# Nanobody variants against bacterial adenylate kinase

The target is bacterial adenylate kinase: MLTRVVILGLIGAGKGTQAVRVAEERDIVHISTGDMFRAAATAGTELGLRARGYMERGELVPDQVTIDMLLERISEPDAEGGFILDGFPRTGGQAEALERALAERGLGVDVVTRIEVPQEVLLDRIAKRADLEGRTDDRPEVAAERLRVQRTGIEDVARFYGARGVLVVVDGVGSVDEVAARLSEALDRVSPRVETA

The starting nanobody, numbered sequentially along its chain, is: QLQLVESGGGLVQPGGSLRLSCEASGFTFRYSSMGWYRQAPGKQRELVAYITTSRRTDYADSVKGRFTISRDNAKNTVYLQMNSLRPEDTAIYYCAKDRDDDGDLGGLYWGKGTPVTVSS

In silico complex, binder last:
């Protein structure tokens, strides 16, 4: 069974929902960088205080701080059986730095799953969500700009892991259950990372 | 359609206990991390406790050891057990959920809040 998974997807693709499903099915822990940063902002850990300092100044948390927090998180007992990482890496540089940090510990990402959804479908989903939930950051013009920025980073991450032979692409169009079945099937087909995915 | 409905707040003496509940609807509860935030008069809203989809919990330093967050996915409910309450815990307490799928740290949906007053 593969133990170290990264999930990729643009806003509206269902990435977080699918990460929860994978974590439950494979008995591994779902690690969201958003949850990790929120914990750090309130818990007062040494790394959390450093991250909070950047956030309070309106600055991006440096990649190395994020990686250090992730390394601490995956060292915890509940992550020993594996994890699915959601929200990081988001750029090629972050992917390279993550792999370098994991390699220093004799680890690596076993598989990267990319949930692909056509942009028009993403925009439609985001627009419907904005209408139902009243969220202004989901407005069509805001959503399109967010997708543009995200897409460049995700393509670079996919290129990095694709060159390493661990990328699996999954069609994200359909119901939550349909996409989960495709993702489960794709993960079942791959072996633990050595030289092929 | 999406709703977060808090209950359980009230007036309590210092050293007392309260249990807050938040019933969720309009989304698939088990796919969301949930949190409790509070806002005292004149202050910014702050995260008090949160619980992930795998039931990992984290707490603000000011409430560690006194407050416990938990969730019941069968009832679509998140709880905050507040023990050893102090006057500085006085605030309106809000249930919150993460935005689905986006990984956006600022993307929270809020309930209407339940007031908690700790005084003699």
């Amino acid at each position: 069974m593969l133990t170290r998974v990264v999930i990729l997807g643009l806003i509206g693709a269902g990435k977080g929902t699918q990460a929860v499903r994978v974590a439950e099915e494979r008995d591994i822990v779902h690690i969201s960088t958003g949850d990790m940063f929120r914990a750090a902002a309130t818990a007062g850990t040494e790394l959390g205080l450093r991250a909070r300092g950047y956030m309070e100044r309106g600055e991006l948390v440096p990649d190395q701080v994020t990686i250090d927090m992730l390394l601490e998180r995956i060292s915890e007992p509940d992550a020993e059986g594996g994890f699915i990482l959601d929200g990081f890496p988001r750029t090629g540089g972050q992917a390279e730095a993550l792999e370098r940090a994991l390699a220093e510990r004799g680890l690596g990402v076993d598989v990267v799953t990319r949930i692909e959804v056509p942009q028009e479908v993403l925009l439609d989903r985001i627009a419907k969500r904005a209408d139902l939930e009243g969220r202004t950051d989901d407005r069509p013009e805001v959503a399109a700009e967010r997708l543009r920025v995200q897409r460049t980073g995700i393509e670079d991450v996919a290129r990095f892991y694709g060159a390493r032979g661990v990328l699996v692409v999954v069609d994200g169009v359909g119901s939550v259950d349909e996409v989960a079945a495709r993702l489960s099937e794709a993960l079942d087909r791959v072996s633990p990372r050595v030289e092929t995915a | 359609q999406l709703q977060l409905v808090e209950s359980g707040g009230g007036l309590v003496q210092p050293g007392g206990s309260l249990r807050l509940s938040c019933e969720a609807s309009g989304f698939t509860f088990r796919y969301s991390s949930m949190g409790w935030y509070r806002q005292a008069p004149g202050k910014q809203r702050e995260l008090v406790a949160y619980i992930t989809t795998s039931r990992r919990t984290d707490y603000a330093d000011s409430v560690k050891g006194r407050f416990t967050i938990s969730r019941d996915n069968a009832k679509n409910t998140v709880y905050l057990q507040m023990n050893s309450l102090r006057p500085e815990d006085t605030a309106i307490y809000y249930c919150a959920k993460d935005r689905d799928d986006d990984g956006d740290l600022g993307g929270l949906y809020w309930g209407k809040g339940t007031p908690v007053t700790v005084s003699s």

All structures and changes in binding are computational predictions rather than measurements.

## 1. D58A/D98F/L105I

Binder D58, in CDR2, rests against target A39. In CDR3, D98 forms a salt bridge with target R38 near the acidic D35, and L105 contacts target G34 and F37.

The variant ranks far higher and becomes the parent sequence. A58 keeps its contact, F98 lies against target R38, and I105 has no steady partner. Binder R99 gains a salt bridge with target E133. Removing charge beside D35 may help, although no edit is isolated.

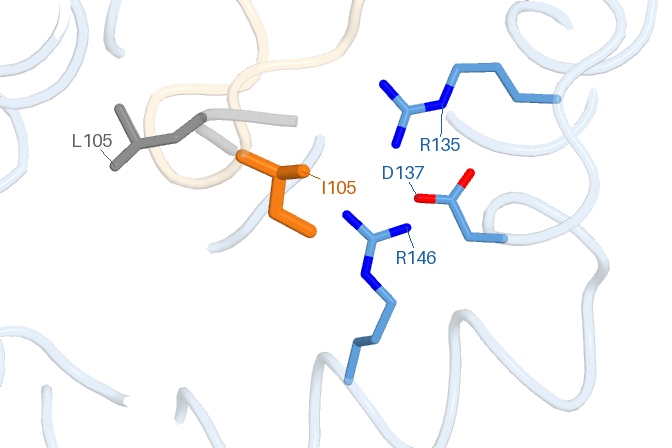
L105I near target R135, D137 and R146, with the old binder overlaid on the new pose (old side chain gray, new orange, target residues blue). Dashes in these pictures mark polar contacts in a single prediction; the discussion ignores those that don't recur across predictions.

## 2. D102K/G103L/G107R

In CDR3, D102 contacts target I11 and pairs with target R129 and R146. G103 grazes target K15 and G87, and G107 grazes target R135.

The variant underperforms in silico. L103 only brushes target R90. K102 and R107 both approach target R146, and repulsion plausibly outweighs a new salt bridge from R107 to target D137.

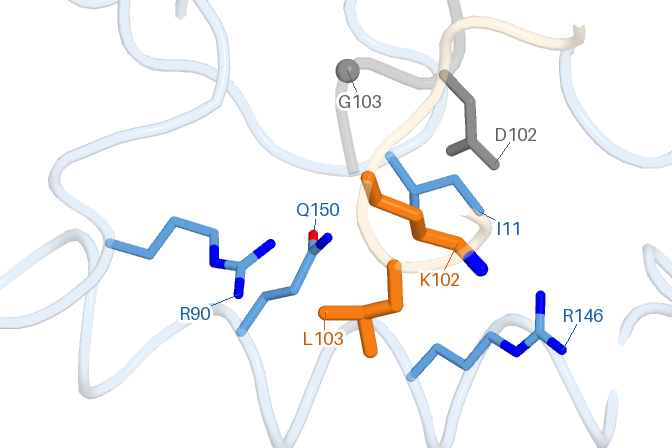
D102K/G103L near target I11, R90, R146 and Q150, with the old binder overlaid on the new pose.

## 3. T52H/F98E/G103T

T52 in CDR2 contacts target D35. In CDR3, F98 meets target R38, while G103 skims target K15 and G87.

The combination is predicted to be deleterious. H52 hydrogen-bonds to target H30 and D35, and T103 makes a backbone hydrogen bond with target G34. E98 pairs with R38 but returns negative charge beside D35, which may offset these gains.

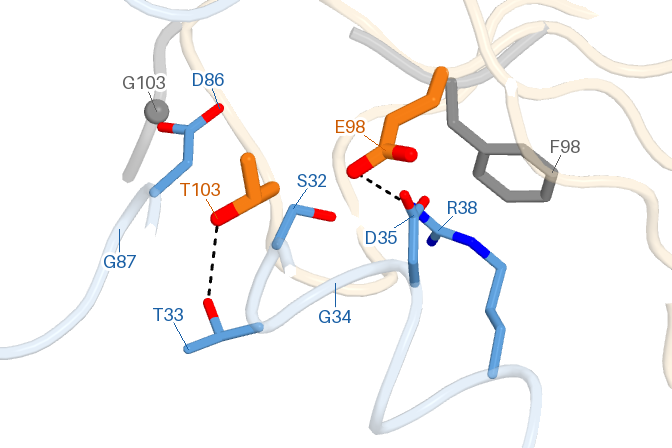
F98E/G103T near target S32, G34, D35 and R38, with the old binder overlaid on the new pose.

## 4. R56Y

R56 in CDR2 forms salt bridges with target E76 and D78 but lies against the positively charged target R73.

The edit is predicted to boost binding and is carried forward. Y56 contacts target A39, R73 and E76, hydrogen-bonding to the last. Binder T53 and S54 gain hydrogen bonds to target H30. A neutral ring probably relieves repulsion and lets the loop settle.

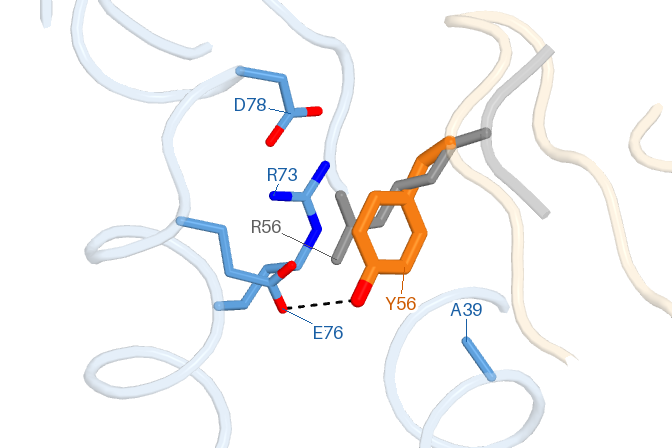
R56Y beside target A39, R73, E76 and D78.

## 5. T53I/D102Y

T53 in CDR2 touches target V20 and hydrogen-bonds to target H30, while D102 in CDR3 contacts target I11.

The variant ranks far lower. The model cannot place it reliably, so contacts offer no explanation, although isoleucine lacks threonine's hydrogen-bonding hydroxyl.

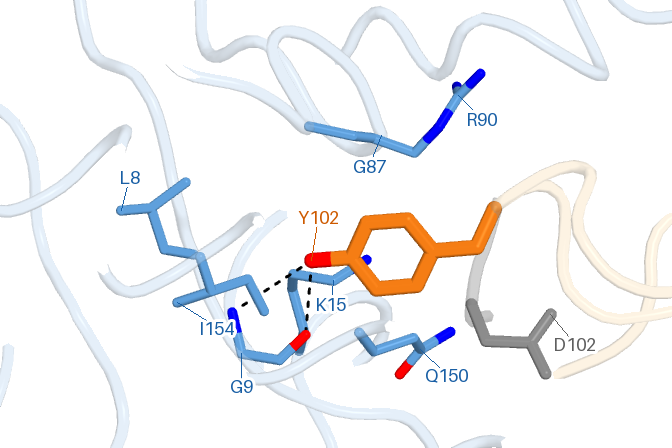
D102Y with target K15, G87, R90 and Q150.

## 6. T53N

This edit alone replaces binder T53, the partner of target V20 and H30.

It is predicted to diminish binding. N53 preserves both interactions, but neighboring S54 loses contact with target V29. The longer side chain may displace CDR2 slightly.

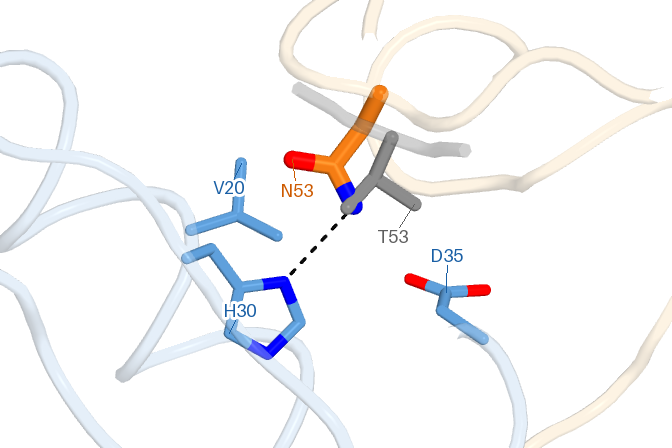
T53N beside target V20, H30 and D35.

## 7. Y56R/I105L

Both edits restore starting residues. Binder Y56 contacts target A39, R73 and E76, and I105 now touches target M55.

The variant ranks lower than the parent sequence. L105 adds contacts with target G34 and F37, but R56 again sits beside R73, and the hydrogen bonds to target H30 disappear. This pattern supports the proposed role of Y56.

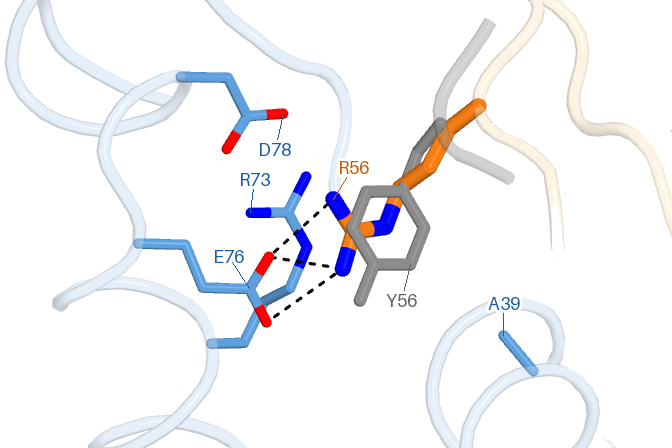
Y56R beside target A39, R73, E76 and D78.

## 8. S54A/Y59K/D100E

In CDR2, S54 contacts target V29 and hydrogen-bonds to the target H30 backbone, while Y59 brushes target T42 and A43. D100 in CDR3 pairs with target R38, close to target D35.

The variant greatly underperforms in silico, and its placement is uncertain. Losing the serine hydroxyl could matter, but the edits cannot be separated.

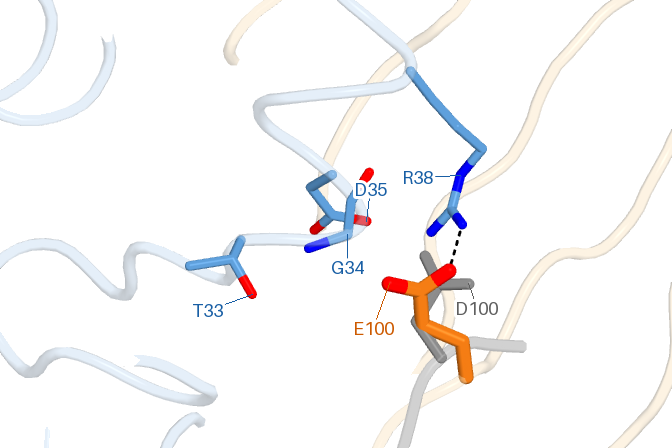
D100E with target T33, G34, D35 and R38.

## 9. Y31V/Y50D/D104K

Y31 in CDR1 covers target T17, V20 and R21. Y50 in CDR2 lies across target D35, R38 and A39, hydrogen-bonding to the first two. D104 in CDR3 pairs with target R146.

The combination is predicted to be strongly deleterious, and the nanobody shifts. V31 meets target G16 and V20, D50 engages target R38 and T42, and K104 has no stable partner. Binder S33 and T52 lose target D35, suggesting that the tyrosines help seat the nanobody.

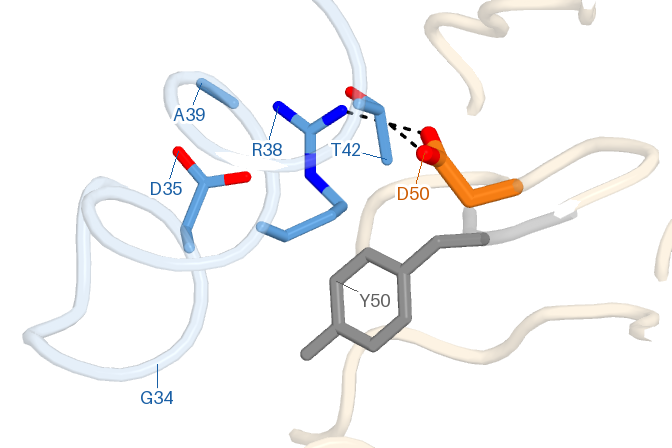
Y50D beside target G34, D35, R38, A39 and T42.

## 10. S54K/Y59I

Binder S54 sits against the target strand at V29 and H30, whereas Y59 makes only glancing contact with target T42 and A43.

The variant ranks far lower and yields no dependable complex. Lysine may fit poorly against the strand, but positions 54 and 59 again change together, so either could be responsible.

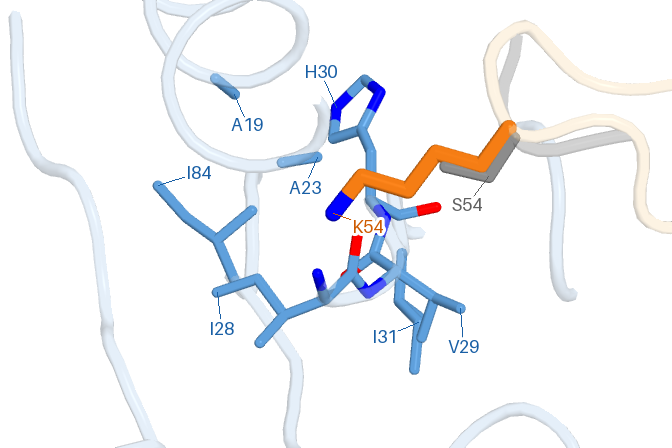
S54K near target A23, I28, V29 and H30, with the variant overlaid on the earlier design's pose.

## 11. Y31H/T52R/I105Y

These edits span all three CDRs. Y31 contacts target T17, V20 and R21, T52 contacts target D35, and I105 contacts target M55.

Together they are predicted to diminish binding sharply. No reliable arrangement emerges, so crowding by the larger side chains at 52 and 105 remains conjecture.

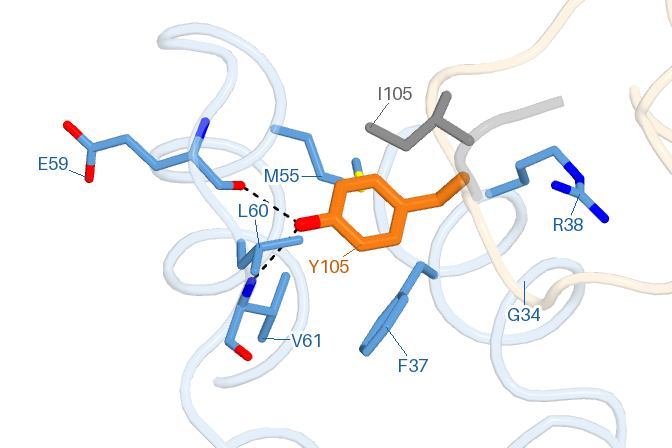
I105Y with target G34, F37, R38 and M55.

## 12. Y31R/F98L/G106Y

Binder Y31 lies along the target helix bearing T17, V20 and R21. In CDR3, F98 contacts target R38 and G106 grazes target R135.

The variant underperforms in silico by a wide margin, and its contacts cannot be assigned confidently. Repulsion between R31 and target R21 is one possible contributor.

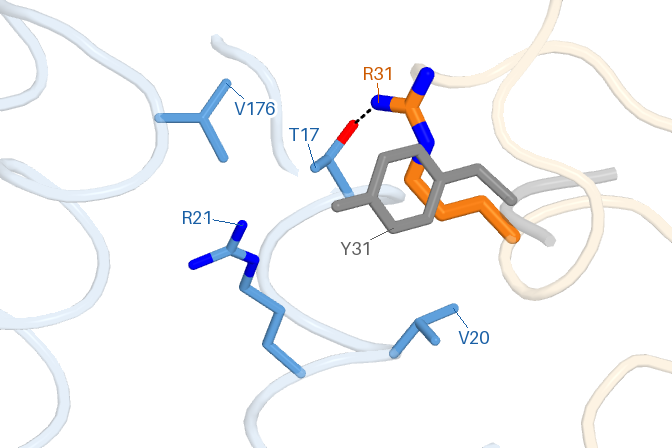
Y31R with target T17, V20, R21 and V176.

## 13. R99D/L108P

In CDR3, R99 forms salt bridges with target E133 and D138 while pressing against target R129 and R135. L108 has no persistent target contact.

The variant outperforms the parent sequence in silico and replaces it. D99 loses the salt bridges and lies near the like-charged E133, P108 makes no steady contact, and binder I105 leaves target M55. These contacts do not readily explain the gain. Reduced repulsion from the arginines or stiffening by proline may contribute.

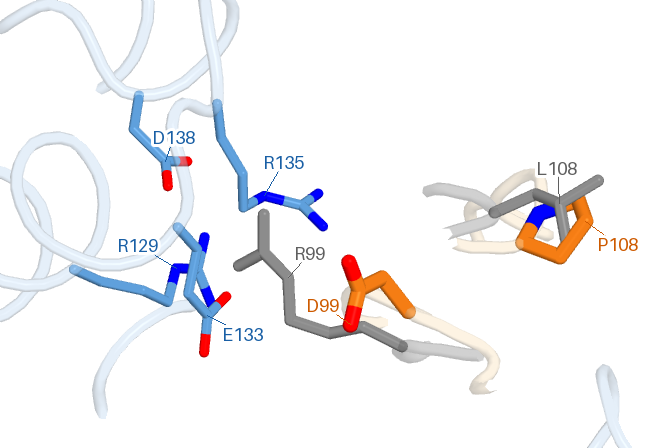
R99D/L108P with target R129, E133, R135 and D138.

## 14. R30L/Y31N/G103Y

In CDR1, R30 pairs with target E24, and Y31 covers target T17, V20 and R21. G103 in CDR3 skims target R90.

The variant ranks lower. L30 and N31 scarcely reach the target, while Y103 gains contact with target F37. The lost CDR1 interactions probably outweigh this addition.

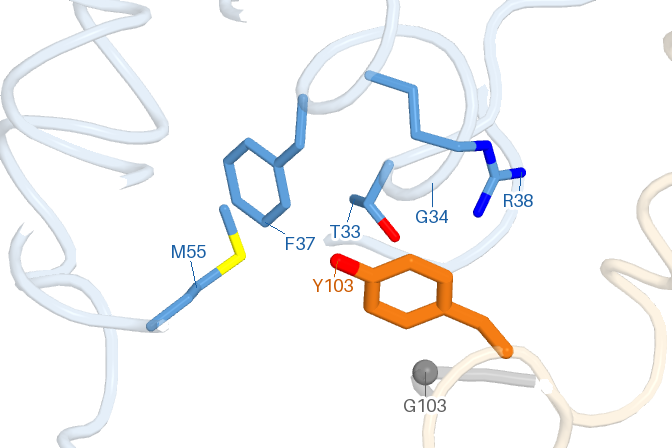
G103Y near target G34, F37, R38 and M55, with the old binder overlaid on the new pose.

## 15. D100Y

D100 in CDR3 forms a salt bridge with target R38, close to the acidic target D35.

The edit is predicted to be deleterious. Y100 rests on target G34, D35 and R38, but this packing apparently does not compensate for the lost ion pair.

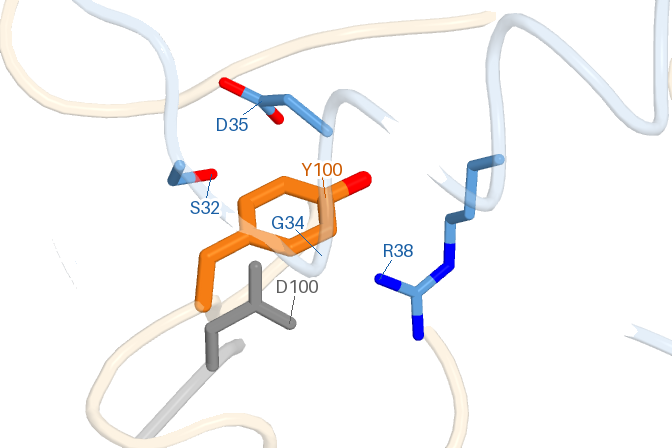
D100Y beside target S32, G34, D35 and R38.

## 16. I105D

In the parent sequence, I105 of CDR3 has no lasting target contact.

The edit is predicted to be neutral and is not retained. D105 also lacks a steady partner, which probably explains the tolerance.

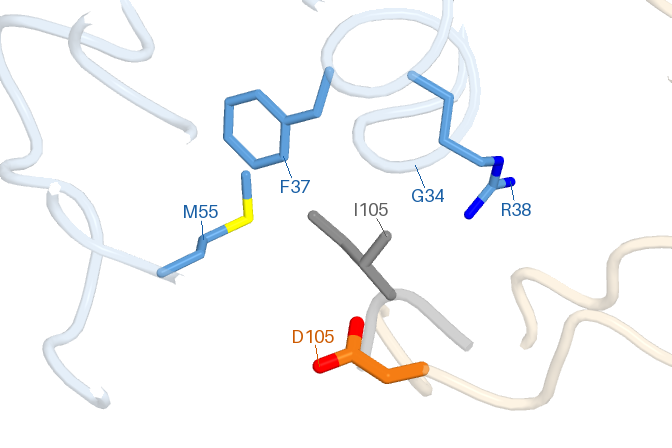
I105D with target G34, F37, R38 and M55.

## Final design and predicted preferences

The best design is variant 13, which carries R56Y/D58A/D98F/R99D/L105I/L108P and ranks far above the starting nanobody, with a confidently predicted interface.

Its sequence is: QLQLVESGGGLVQPGGSLRLSCEASGFTFRYSSMGWYRQAPGKQRELVAYITTSRYTAYADSVKGRFTISRDNAKNTVYLQMNSLRPEDTAIYYCAKFDDDDGDIGGPYWGKGTPVTVSS

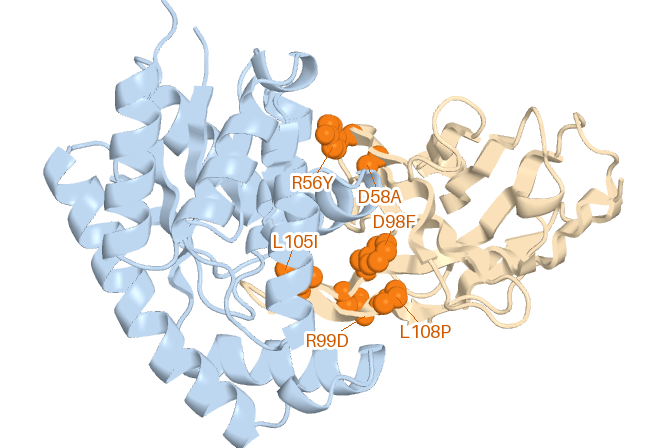
The final complex, with the target pale blue, the binder pale orange and side chains that differ from the start as orange spheres.

The predictions favor aromatic side chains against the target's helices: binder Y31 on target T17, V20 and R21, Y50 and F98 around target R38, and Y56 beside target R73 and E76. They also favor small polar residues, with binder S33 and T52 at target D35, and T53 and S54 along the target's V29–H30 strand. Salt bridges complete the interface, linking binder R30 to target E24, D100 to target R38, D101 to target R129 and R135, and D102 to target K15.

Single edits support T53, Y56 and D100 and indicate that position 105 tolerates either isoleucine or aspartate. The other preferences rest on modelled contacts and combined edits. Overall, the predictions favor designs that avoid placing positive charge beside target arginines, returning an acid to position 98, shrinking the interface tyrosines or enlarging the small CDR2 residues.